Shaping a minibinder against RecX

Our starting design is a 94-residue helical minibinder that lays its second and third helices against the regulatory protein RecX from Pasteurellaceae. Every structure here is computed, and every shift in binding comes from a model's assessment of the interface, with nothing measured.

The target sequence: MSGKNWQSDRRFTENYLHYRSQKGYGLNRIKQELFQLKGISSEIVEDVLAEMDIDWFEIAHSVLRKKFPHYAQEQDFKMKQKIWRYMLSHGFQSEEFADLVGSGENEFY

The starting binder: QREEERREFVERFRAEIKSELRLLRELVRDQDGEGLVMVRQLEDIVEDRIEDFRANEDGNPEDFEEDVQEIMAFARRALLEELREEREARERRQ

Co-folded model of the target and the binder:
Amino acid sequence: MSGKNWQSDRRFTENYLHYRSQKGYGLNRIKQELFQLKGISSEIVEDVLAEMDIDWFEIAHSVLRKKFPHYAQEQDFKMKQKIWRYMLSHGFQSEEFADLVGSGENEFY
Amino acid sequence: QREEERREFVERFRAEIKSELRLLRELVRDQDGEGLVMVRQLEDIVEDRIEDFRANEDGNPEDFEEDVQEIMAFARRALLEELREEREARERRQ
């Protein structure tokens, strides 16, 4: 196995996870990007992630507060769908934000 | 008119990014390493982001620009590092 390529992939993955998560992107999207850009598998990403201290729930909350500052008081169903669509498209899992939005109905029909 | 302005924005941004991608492709043109592969994958990623933005009428143009430029900047840094490593490896063979 080429140790230089493997260590380069791990270093790339670590830096990418750090920078993209700090920009407000969730793990699902980061995994997709790493695979598309360098062919880095989910297994490698998870292995690198195990060595890092990233709080995806806190990142999701930060994104909600910044992008949708009134998310907690939102009662309009279409606006809640917009928030859900935004968060999922940015790579967050429903468990990371659903309770914060308060939709009760996790609907993307 | 908002749809027209949005369409014009997308075309201007696509042209700008294509120009940047062309510069990156020139940077790696004579290389046999992962650089050329990364540039091709970067082109695909950028097109996917543009299409996602076009499909999402509520998307914020400034957020979209920041997203793509962040990926471009990260890829550019990775490409420069790859080129530096290739040069160092070549020098060690001599």

On the binder's second helix, M38, Q41 and I45 gather around target L37, while R49 pairs with target E33. On its third helix, F74 rests among target F12, N15, Y16 and Y19, and D63, E66 and D67 form salt bridges with the target's lysines and arginines. Each candidate alters the best design so far, which we call the template. Changes always refer to binder residues.

We begin with F74Y, which is a poorer predicted binder. The phenylalanine lies against target F12, N15, Y16 and Y19, a largely aromatic patch. Tyrosine adds only a hydroxyl, which may be awkward to accommodate there, but the candidate has no reliable pose in which to check.

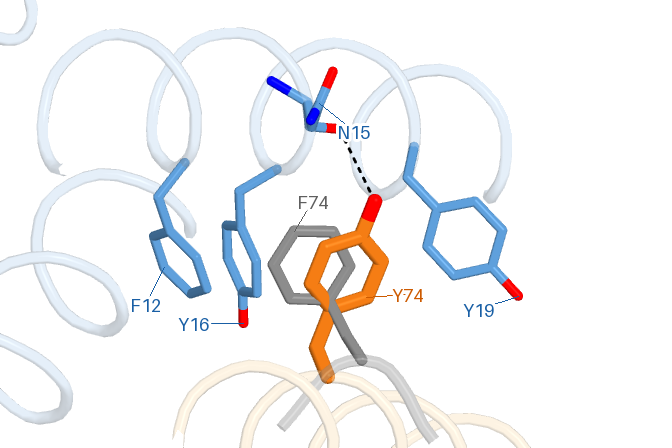
F74Y beside target F12, N15, Y16 and Y19, with the old side chain gray, the new one orange and target residues blue. Dashes in these pictures mark polar contacts in a single prediction; the text counts only contacts that most of the models share.

With D67E, predicted binding is much weaker. The aspartate, on the third helix, bridges to target R20 and R29, touches Y25 and sits near the like-charged E33. Glutamate keeps the charge but reaches farther, and the complex becomes uncertain. Length seems to matter among these crowded charges.

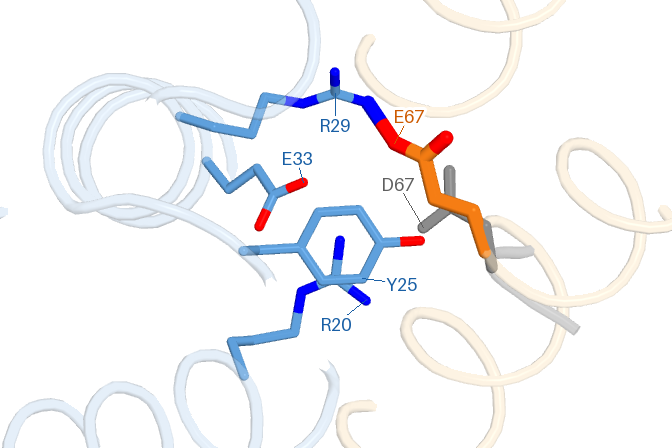
D67E with target R20, Y25, R29 and E33.

Q41L ranks worse. The glutamine leans on target L37, so another leucine might seem a natural partner, yet the model finds no dependable placement. Perhaps this position needs a polar group as well as contact.

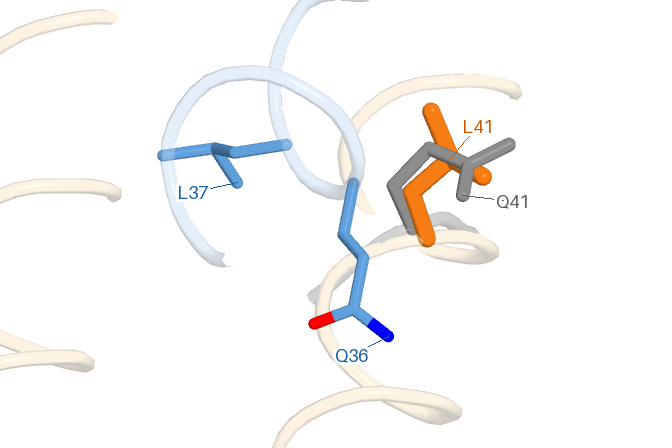
Q41L near target Q36 and L37, with the variant laid onto the earlier design's pose.

The pair I71N+E81Q is strongly disfavored by the calculation. Binder I71 packs against target R20, whereas E81 has no consistent partner. Replacing a hydrophobic side chain with a small amide is the likelier cause, though the pose is unresolved and the changes come together.

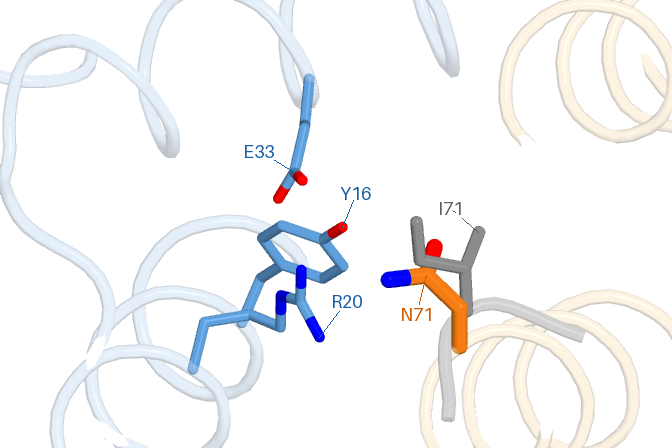
I71N with target Y16, R20 and E33.

M38Q+L42E is expected to be a much weaker binder. The methionine covers target L37 and K38, and the binder's L42 just grazes L37. Both changes bring polar groups toward that greasy side chain, which plausibly explains why no convincing complex emerges, although we cannot divide the blame.

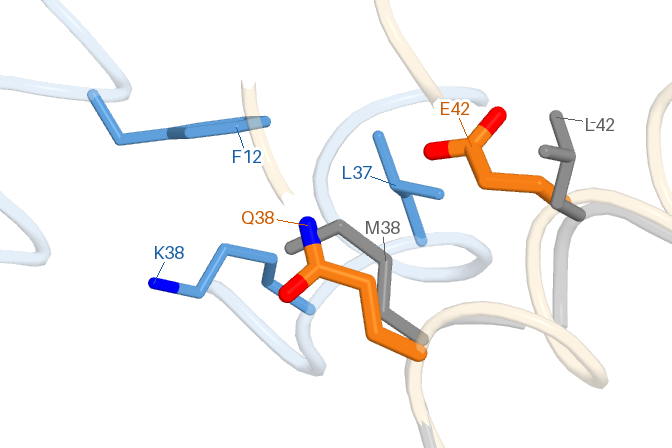
M38Q+L42E near target F12, L37 and K38, with the variant laid onto the earlier design's pose.

Next, E70Y+R92E ranks far worse. Binder E70 lies against target K23, and R92 is near the like-charged target K4. Reversing the charge at 92 looks helpful on paper, but tyrosine at 70 trades an acid for a bulky ring beside a lysine. The pose is too uncertain to tell what either does.

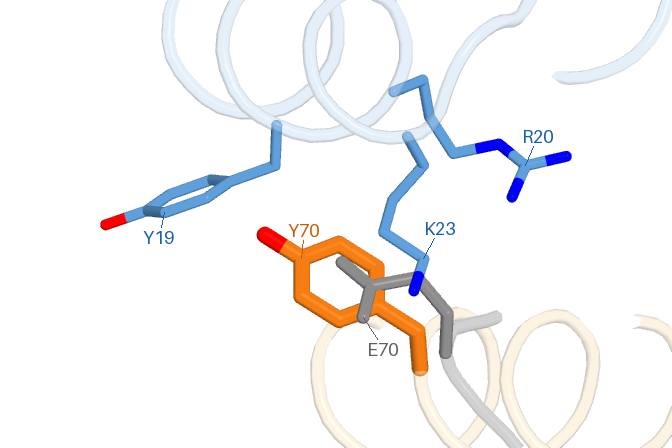
E70Y with target Y19, R20 and K23.

Q41N is a much better predicted binder. Like glutamine, asparagine packs against target L37, but it also hydrogen-bonds to that residue's backbone. Elsewhere, binder E70 gains a backbone hydrogen bond with target Y19. The shorter amide appears to put its polar group at a suitable distance, an option leucine lacks. This candidate becomes the template.

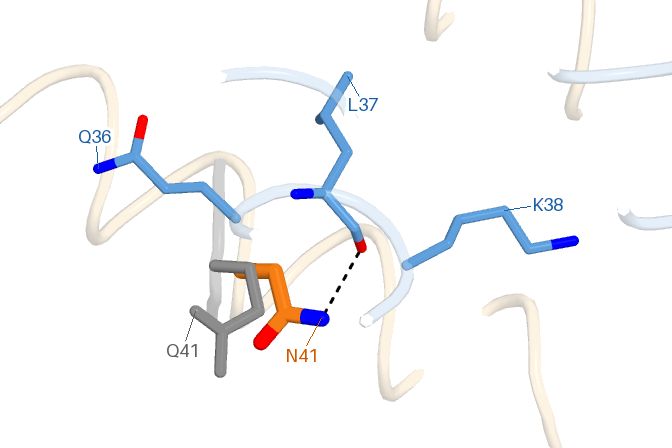
Q41N with target Q36, L37 and K38.

For F74R, predicted binding is far weaker. The ring nestled among target F12, N15, Y16 and Y19 gives way to a flexible, charged chain, and no trustworthy pose remains. As with tyrosine, added polarity seems to suit this patch poorly.

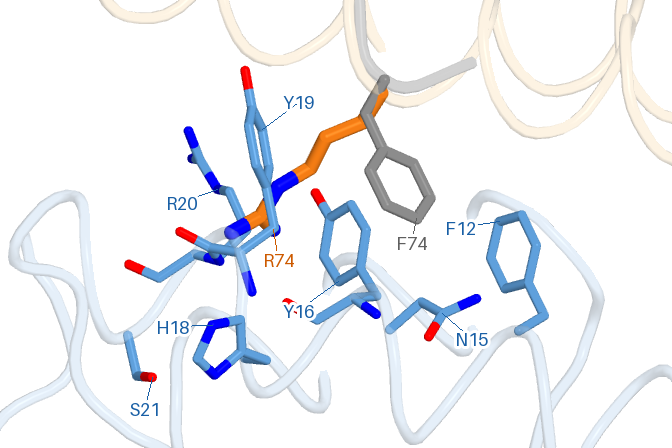
F74R near target F12, N15, Y16, H18, Y19, R20 and S21, with the variant laid onto the earlier design's pose.

The calculation favors I45L. Isoleucine contacts target Q36 and L37; leucine keeps both and extends to E33, while binder L42 now settles against L37. Moving the branch one carbon outward probably lets the second helix fit more snugly. We carry L45 forward alongside N41.

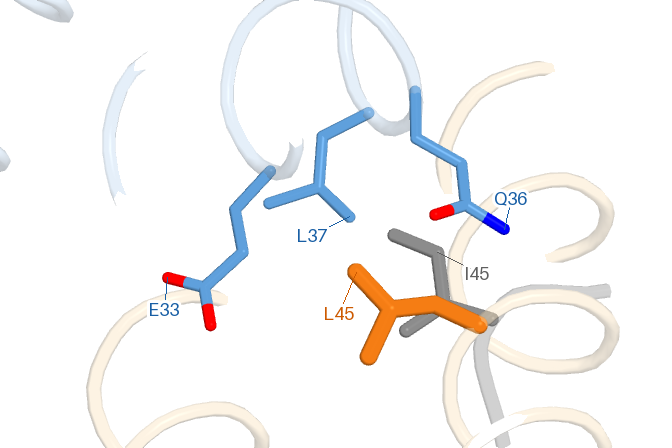
I45L with target E33, Q36 and L37.

D67Y is expected to be a weaker binder. Tyrosine packs against target Y25 and E33 and hydrogen-bonds to R29 and E33. However, the aspartate's salt bridges to R20 and R29 disappear, as does the one between binder R49 and target E33. Taken with D67E, this suggests the site wants both negative charge and a short reach.

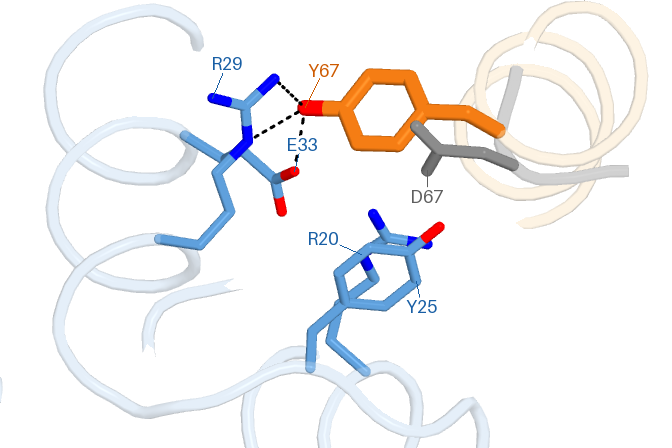
D67Y with target R20, Y25, R29 and E33.

D44E ranks about the same, and the template stays. Either acid only brushes target Q36 from the second helix, so the extra length finds nothing new to engage.

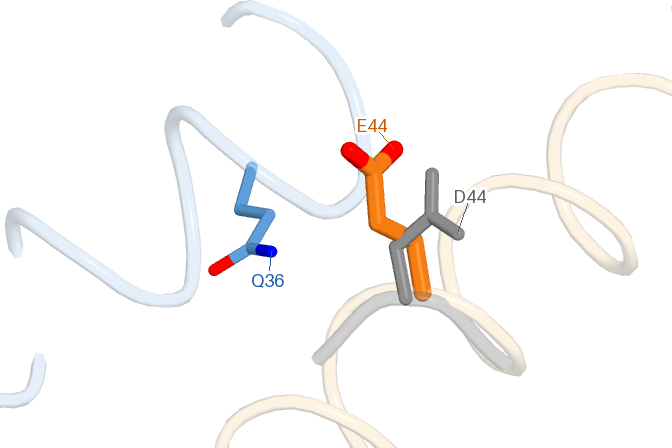
D44E beside target Q36.

D63I is a far poorer predicted binder. The aspartate on the third helix forms a salt bridge with target K67, whereas isoleucine scarcely reaches that lysine and cannot complement its charge. This isolated change points to the ion pair as an important anchor.

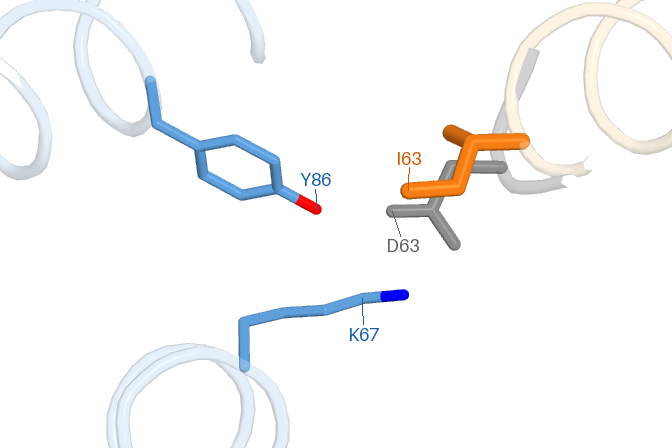
D63I with target K67 and Y86.

With F74Y+E81S, predicted binding is much weaker. This time the tyrosine has a defined position, keeping the phenylalanine's packing and hydrogen-bonding to the backbone of target F12 and Y16. Meanwhile, serine gives up the salt bridge that binder E81 makes with target R11 in this template. That loss may contribute, but F74Y alone was also disfavored earlier, so we cannot pin the result on serine. New hydrogen bonds do not guarantee a better rank.

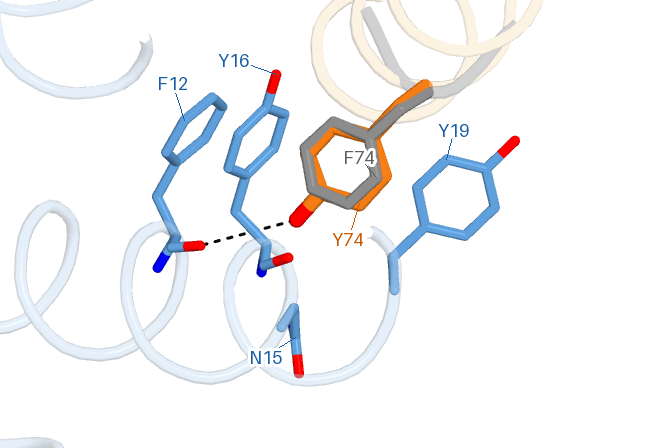
F74Y with target F12, N15, Y16 and Y19.

M38L+A75V is expected to be a stronger binder. In the template, the methionine touches target F12 and K38; leucine touches F12 and L37 instead. Alanine 75 has no lasting contact, while valine reaches L37 from the third helix. Binder R49 also packs against target E33, though it comes near the like-charged R20. Fuller hydrophobic cover around L37 is a reasonable explanation, without either change earning sole credit. Both enter the template.

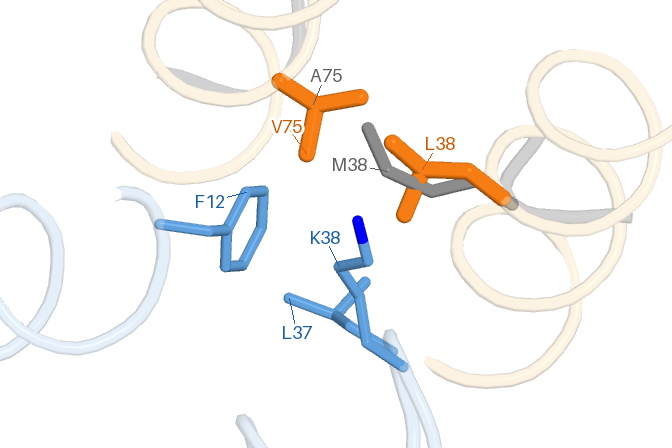
M38L+A75V with target F12, L37 and K38.

P61A leaves predicted binding essentially unchanged and is not kept. Neither proline nor alanine makes regular contact with the target from this spot early in the third helix.

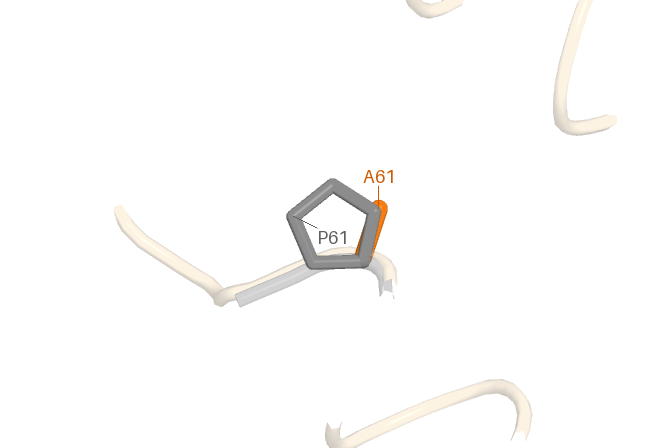
P61A, with no target residue close enough to be drawn.

E70K+A73M is heavily disfavored by the calculation. By now binder E70 forms salt bridges with target R20 and K23, packs against Y19 and K23, and has its backbone hydrogen bond with Y19. In the candidate the pose shifts, and the lysine merely skims target Q36. Methionine 73 loses even the alanine's faint contact with Y19, and binder R49 no longer packs on target E33. Charge repulsion is the likely driver, though the methionine may contribute.

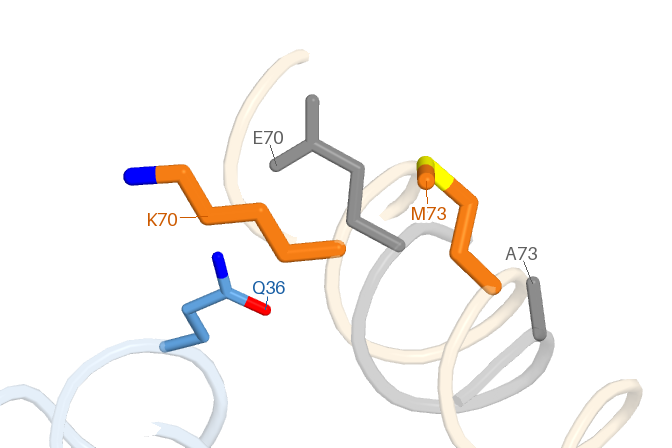
E70K+A73M near target Q36, with the old binder laid onto the new pose.

For N60E, the ranking hardly moves. This loop position has no steady partner on the target as either amide or acid. Binder R49 loses its packing against target E33 at no evident cost, and we keep the template.

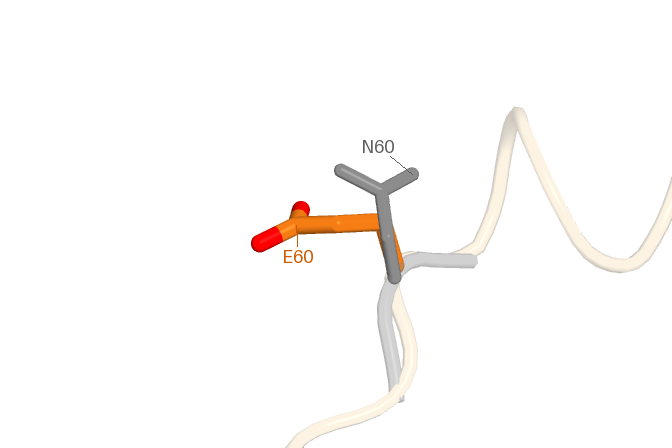
N60E, with no target residue near enough to appear.

A78T is about as good a predicted binder as the template. Alanine and threonine both rest against target F12, so there appears to be room for a slightly larger side chain but no benefit from it. Alanine stays.

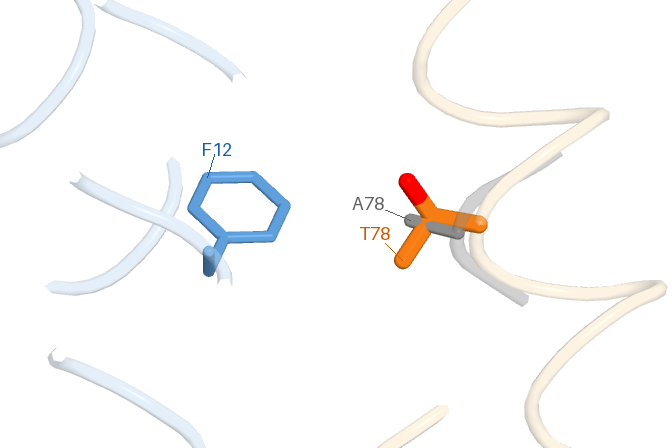
A78T beside target F12.

E82M also ranks about level with the template. The glutamate has no stable contact, and methionine only glances off target K38. Binder E34 exchanges its hydrogen bond to target N5 for a salt bridge with K38 and approaches the like-charged D9. These shifts may offset one another, and the change is not adopted.

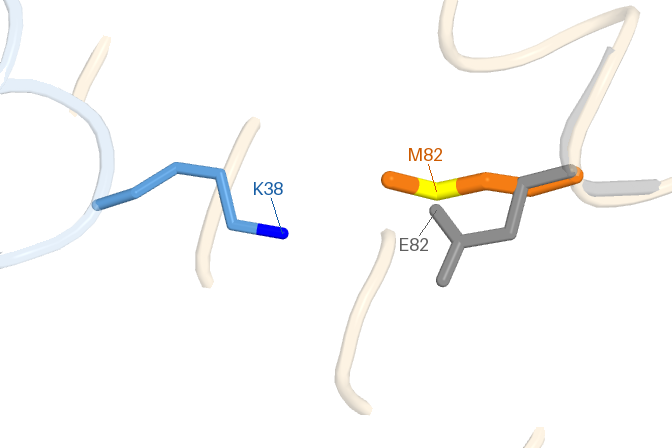
E82M beside target K38.

The best design overall therefore carries M38L+Q41N+I45L+A75V. It is expected to be a much stronger binder than the start, and the model is confident about its interface.

Its sequence: QREEERREFVERFRAEIKSELRLLRELVRDQDGEGLVLVRNLEDLVEDRIEDFRANEDGNPEDFEEDVQEIMAFVRRALLEELREEREARERRQ

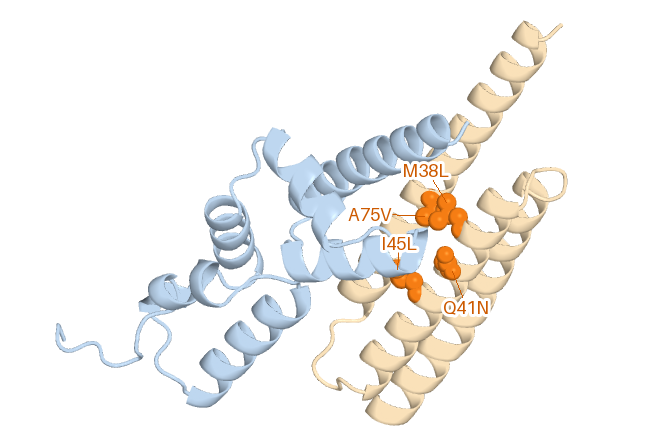
The whole final complex, with the target pale blue, the binder pale orange and the side chains that differ from the start as orange spheres.

So what does RecX want from a binder? Around target L37, the predictions favor close hydrophobic cover, supplied by the binder's L38, L42, L45 and V75, together with a short amide at 41 that can hydrogen-bond to the target backbone. On the neighboring aromatic patch they favor phenylalanine at binder position 74 over tyrosine or arginine, with a small residue at 78 against target F12.

Along the target's basic surface, they favor acids on the third helix: D63 for target K67, the short D67 for target R20 and R29, and E70 for target R20 and K23. Binder I71 adds packing against that same R20, and binder E85 pairs with target R11. The substitutions tried at binder positions 44, 60, 61, 78 and 82 make little difference. What the predictions argue against is neutralizing or reversing the anchoring acids, lengthening the binder's D67, or bringing polar side chains into the hydrophobic contacts, though some of that evidence comes from paired changes.